Researcher: The target is a bacterial DUF5615 domain-containing protein, and the binder is a nanobody.

Target sequence: MLPPLVADIDIAVSVIQFLRAQGVDVVAGREESWNRYEDRDILREAYAMNRFVLTHDSDFGTLAVHEGQTITGIIHLRPGNRPSSEVIANLQVLLNTEIDWTPPLIVVCESGKPPRLRRLTAIDI

Starting nanobody: DVQLVESGGGLVQAGGSLRVSCAASGRTLSNYIVGWFRQAPGKEREFVAAILWRRGRTYYADSVKGRFTISRDSAKNTVYLQMNSLKPEDTAVYYCAADDLGGFGRITASSAYDYWGQGTQVTVSS

How does this design sit on the target?

Modeller: The structures and the shifts in binding are all computed predictions, unconfirmed by measurement. Numbering runs sequentially along each chain.

In CDR1, the backbone of N31 hydrogen-bonds to target R78, and I33 rests on target S58. CDR2 faces an acidic patch: R54 forms salt bridges with target D10 and D57, and R55 with target D39 and D57. Nearby, binder L52 lies against target D59 and T62, and binder Y59 hydrogen-bonds to target E67. CDR3 lays L101 and F104 on the target's strands and I107 on a helix.

Researcher: What does G to L at position 105, in CDR3, do?

Modeller: Computed binding goes down sharply. Binder G105 grazes target G61, T62, V65 and H66, and the mutant has no reliable pose. There is probably too little room for leucine beside that helix.

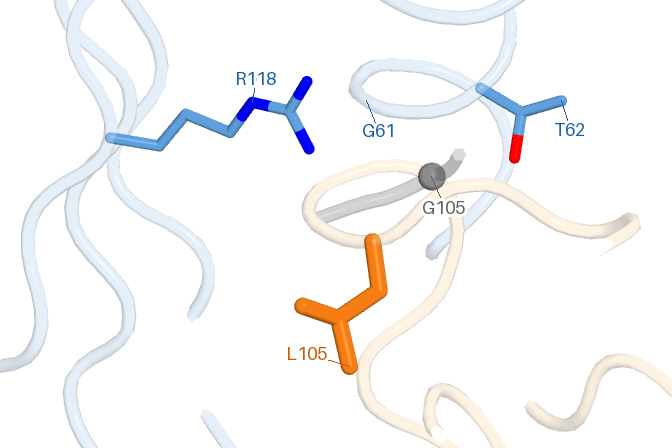
G to L at position 105 near target G61, T62 and R118, with the old side chain gray, the new one orange and target residues blue. Dashes in these pictures mark polar contacts in a single prediction; the text goes by what most predictions agree on, which may be fewer bonds.

Researcher: And R to K at position 55, in CDR2?

Modeller: Predicted affinity is about the same, so the starting design remains the current lead. Lysine keeps the salt bridges to target D39 and D57 and adds contact with D59. Either positive side chain seems to suit this patch.

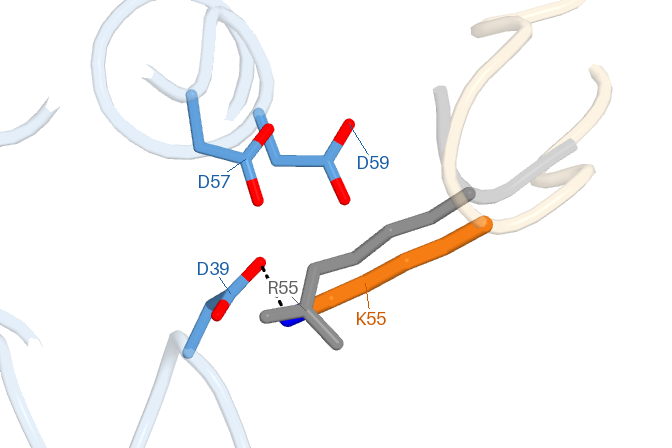
R to K at position 55, with target D39, D57 and D59.

Researcher: What about F to T at position 104, in CDR3?

Modeller: That is a far poorer predicted binder. The phenylalanine lies across target I106, V108, R116, L117 and R118, whereas the mutant cannot be placed with confidence. Small, polar threonine presumably cannot cover the hydrophobic surface those strands offer.

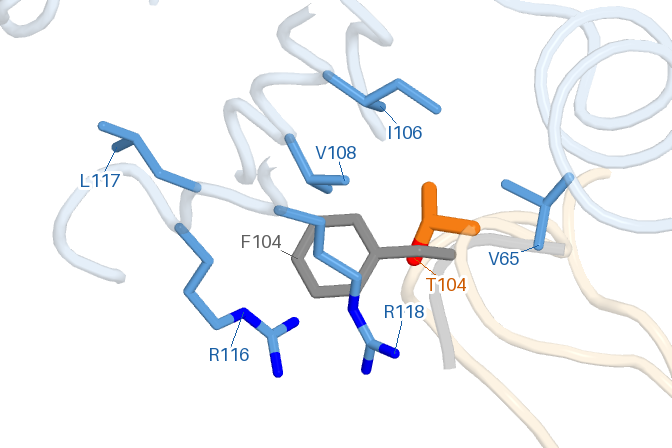
F to T at position 104, with target I106, V108 and R116 to R118.

Researcher: Suppose F to W at position 104 comes with G to L at position 105.

Modeller: The pair is expected to reduce affinity greatly. No dependable pose shows whether tryptophan could take over the ring's contacts with the strands. The leucine is damaging alone, so tryptophan's own effect stays unknown.

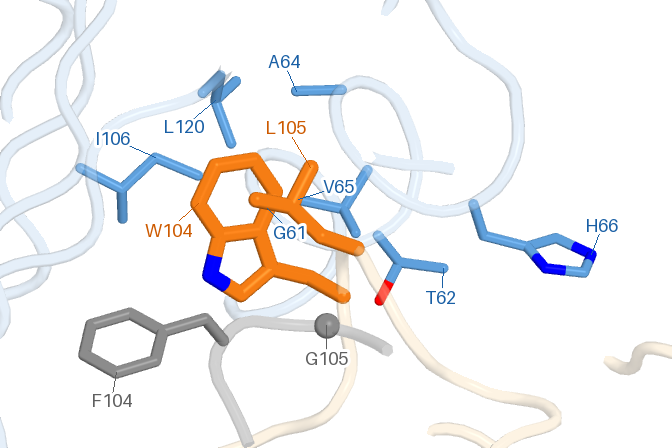
F to W at position 104 and G to L at position 105, laid onto the earlier pose near target G61, T62, V65 and I106.

Researcher: How about L to T at position 101 with I to H at position 107, both in CDR3?

Modeller: Computed binding goes down steeply. In the current lead, L101 touches target H76 and V108, and I107 touches target T62 and H66. The mutant's placement is uncertain. More polar side chains may spoil that packing, but neither change can be singled out.

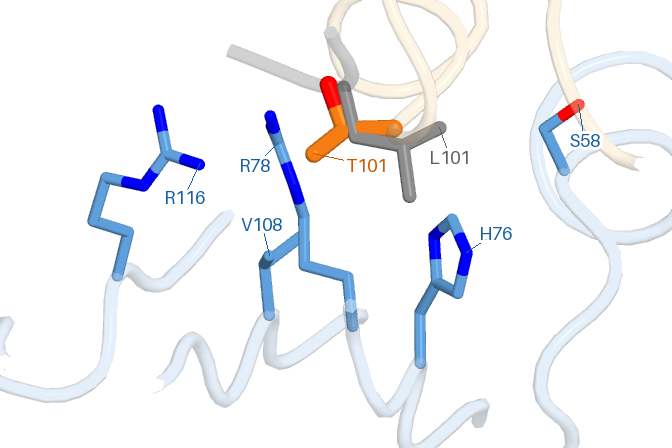
L to T at position 101, with target H76, R78 and V108.

Researcher: And L to G at position 101?

Modeller: This is a far better predicted binder, and it becomes the current lead. Where leucine presses against target H76 and V108, glycine only brushes those residues and R78. The contacts don't explain the gain. Losing bulk or adding backbone freedom may let CDR3 settle more comfortably.

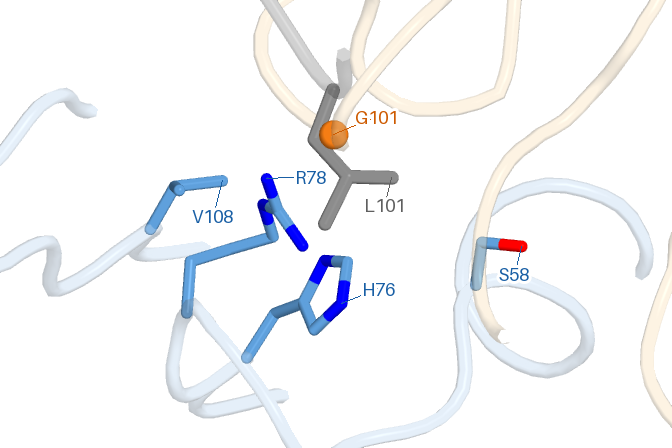
L to G at position 101, with target S58, H76, R78 and V108.

Researcher: What follows from N to D at position 31, in CDR1, with A to P at position 109, in CDR3?

Modeller: Computed binding goes up, and both changes are carried forward. Beforehand, binder N31 only skims target H56 to S58, G80 and N81. Aspartate makes a backbone hydrogen bond to target R78, rests on P79 and hydrogen-bonds to the backbone of G80. Binder G105 also gains a backbone hydrogen bond to target T62. Position 109 has no lasting target contact either way, but proline might stiffen the loop, so the credit cannot be assigned.

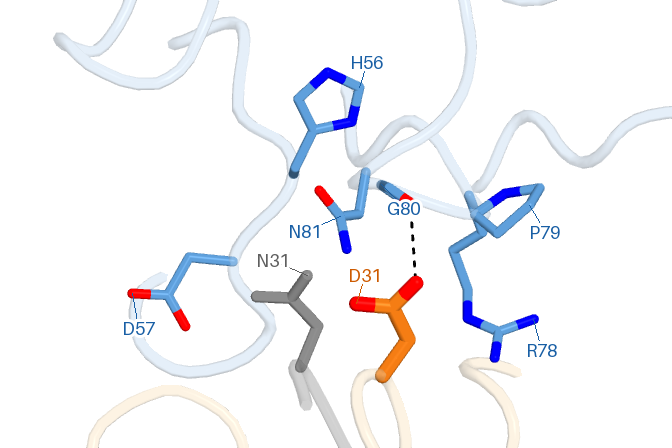
N to D at position 31, with target H56, D57 and R78 to N81.

Researcher: Take Y to R at position 32, in CDR1, with G to L at position 105.

Modeller: Together they are expected to reduce affinity severely, and no trustworthy pose emerges. In the current lead, Y32 lightly touches target R78, and G105 hydrogen-bonds to target T62. The new arginine might repel target R78, though the leucine could account for the loss by itself.

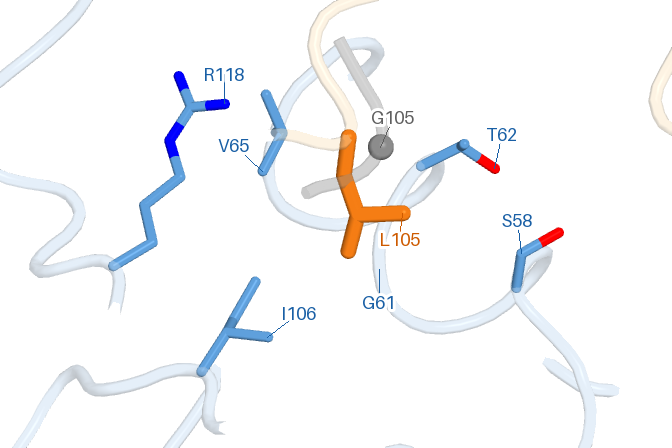
G to L at position 105, with target G61, T62 and V65.

Researcher: What about D to F at position 31 with T to L at position 108, in CDR3?

Modeller: The mutant is a poorer predicted binder. Phenylalanine trades aspartate's hydrogen bonds for packing against target D10, H56, D57, G80 and N81, plus a backbone hydrogen bond to S58. Leucine sits more firmly on target H66 than threonine does. Elsewhere, CDR3 gains salt bridges to target R78, but binder R55 loses its bridge to target D57, and binder R57 those to target D39 and D59. The losses at the acidic patch may outweigh the gains, whichever change causes them.

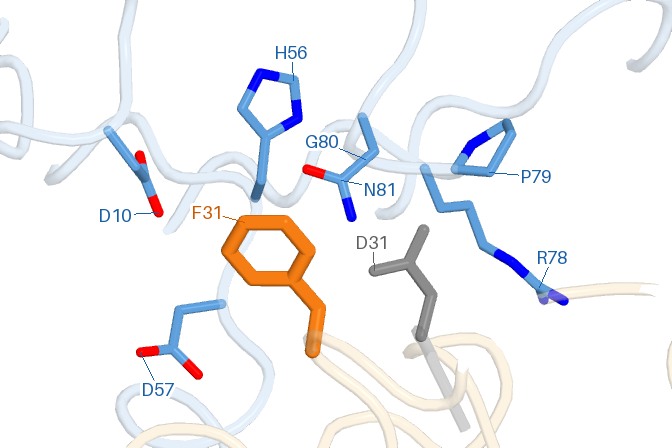
D to F at position 31, with target D10, H56, D57 and R78 to N81.

Researcher: And R to S at position 106, in CDR3?

Modeller: Computed binding hardly moves, and the current lead keeps arginine. That side chain lies against target V65 and R118, despite sharing the latter's charge. Serine hydrogen-bonds to target R118 instead, while binder D31 loses its packing with target P79. Reduced repulsion and lost packing may cancel.

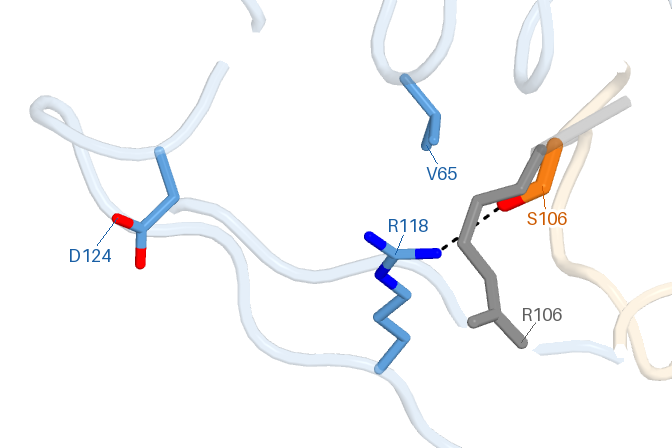
R to S at position 106, with target V65, R118 and D124.

Researcher: How does L to F at position 52, in CDR2, fare?

Modeller: It is expected to reduce affinity. Phenylalanine keeps leucine's contacts with target D59 and T62 and adds S58, so the contacts give no clear reason. A rigid ring may fit this helical surface less well.

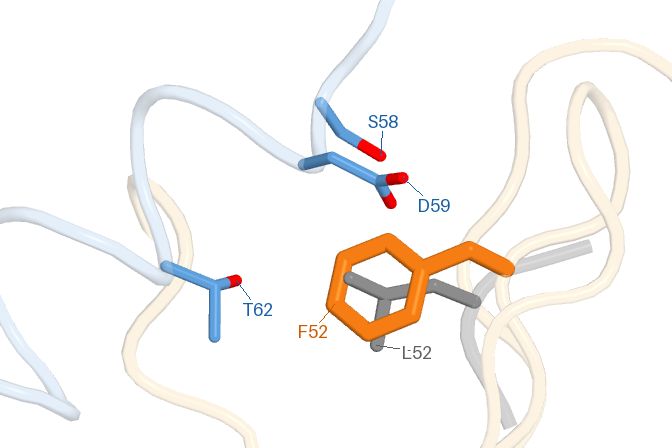
L to F at position 52, with target S58, D59 and T62.

Researcher: What does D to F at position 100, in CDR3, do?

Modeller: Computed binding goes down a long way. In the current lead, D100 forms salt bridges with target K113 and R116, although the target's acidic E110 is close. Phenylalanine keeps the backbone hydrogen bond to target R78 and leans on E110, but forfeits those bridges, which probably matters most. Binder D31 also loses its packing with target P79, and binder R57 its bridge to target D39.

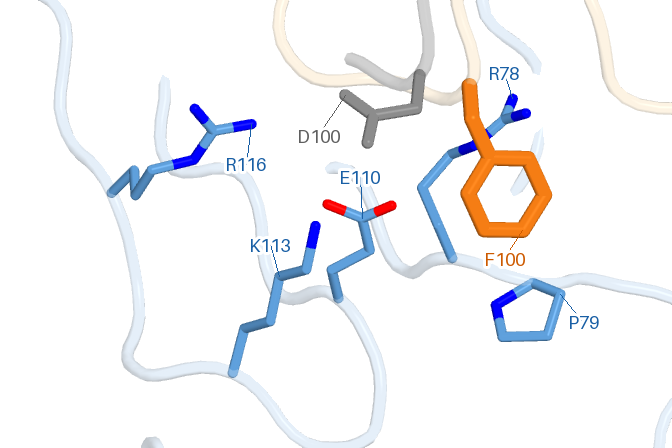
D to F at position 100, with target R78, E110, K113 and R116.

Researcher: Consider G to N at position 105 with I to D at position 107.

Modeller: That gives a much poorer predicted binder, without a reliable pose. Binder G105 hydrogen-bonds to target T62, and binder I107 rests on target H66. Asparagine may crowd the helix, and aspartate puts a charge in place of nonpolar packing. Either could be responsible.

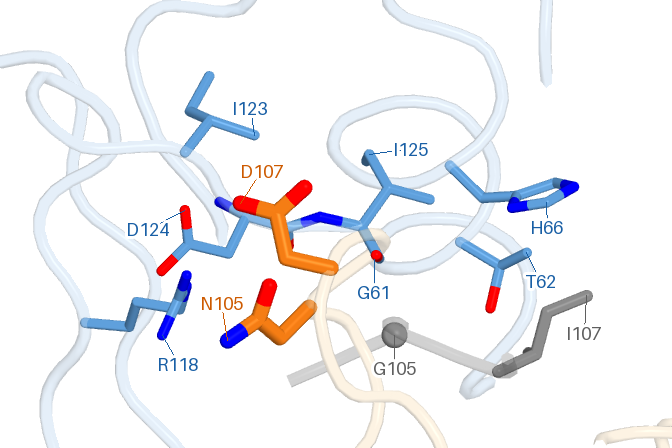
G to N at position 105 and I to D at position 107, laid onto the earlier pose near target G61, T62, H66 and R118.

Researcher: And L to G at position 52?

Modeller: Computed binding goes down. Leucine's contacts with target D59 and T62 disappear, and binder Y59 loses its hydrogen bond and packing with target E67. Leucine seems to help seat this part of CDR2.

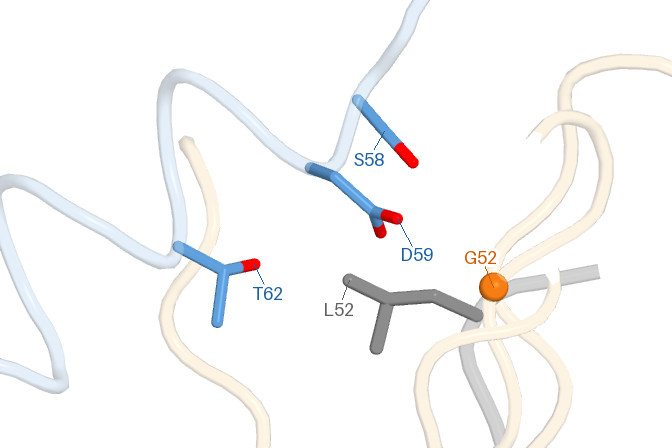
L to G at position 52, with target S58, D59 and T62.

Researcher: What about L to M at position 52 with G to S at position 101?

Modeller: This pair is expected to reduce affinity greatly. Methionine keeps contact with target T62 but exchanges D59 for S58, and binder R57 loses its bridge to target D39. Serine, like glycine, only grazes target R78, V108 and R116, adding a light touch on H76. These modest shifts don't readily explain so large a loss or show which change causes it.

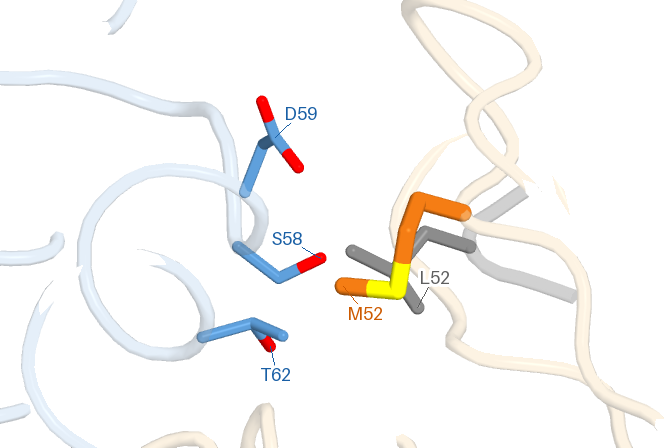
L to M at position 52, with target S58, D59 and T62.

Researcher: How does Y to E at position 32 fare?

Modeller: It is expected to enhance affinity, and the mutant becomes the current lead. Tyrosine only brushes target R78, while glutamate forms a salt bridge with it, the likely source of the gain. Binder D31 exchanges its earlier contacts along target R78 to G80 for a backbone hydrogen bond to target S58. Binder S30 meets target N81, though binder R27 now brings a like charge near target R78.

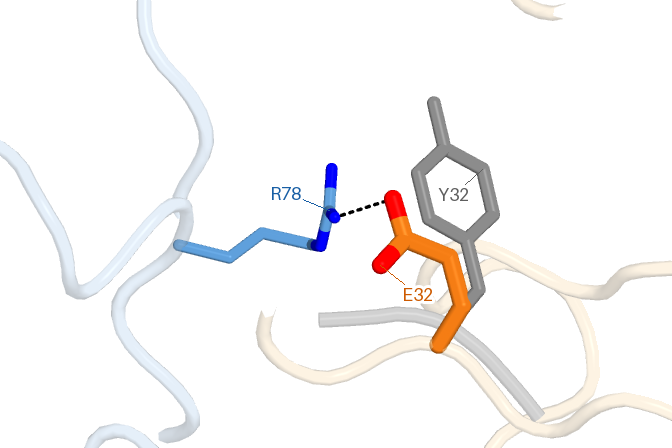
Y to E at position 32, with target R78.

Researcher: Which design comes out best overall?

Modeller: The one carrying N to D at position 31, Y to E at position 32, L to G at position 101 and A to P at position 109. It is a far better predicted binder than the start, with a confidently modelled interface in which its D31 and E32 both form salt bridges with target R78.

Final nanobody: DVQLVESGGGLVQAGGSLRVSCAASGRTLSDEIVGWFRQAPGKEREFVAAILWRRGRTYYADSVKGRFTISRDSAKNTVYLQMNSLKPEDTAVYYCAADDGGGFGRITPSSAYDYWGQGTQVTVSS

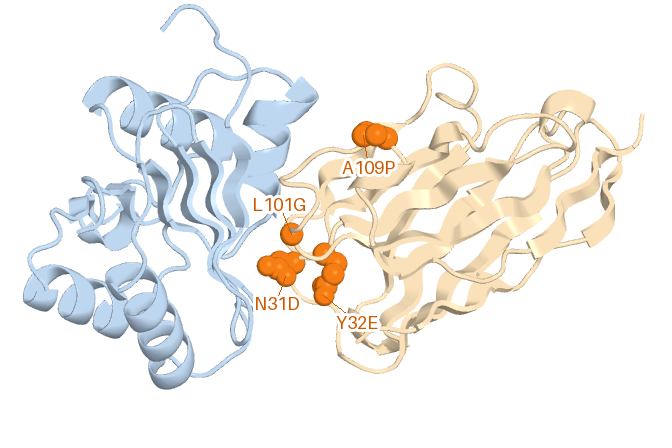
The whole final complex, with the target pale blue, the binder pale orange and side chains that differ from the start as orange spheres.

Researcher: So what does this target want from a binder?

Modeller: The predictions favor matched charges. Binder R54, R55 and R57 face the target's acidic patch of D8, D10, D39, D57 and D59, with lysine serving about as well at position 55. Acidic residues at binder positions 31 and 32 suit target R78, the evidence being cleaner for 32, and aspartate is strongly preferred to phenylalanine at position 100.

For packing, they favor binder F104 on the target's strands and leucine at position 52, with Y59 and I107 retained against the helix. Glycine is the favored residue at binder positions 101 and 105, while 106 tolerates serine. They argue against bulk at 105, a small polar residue at 104, and either phenylalanine or glycine at 52. Extra contacts alone do not ensure better predicted binding.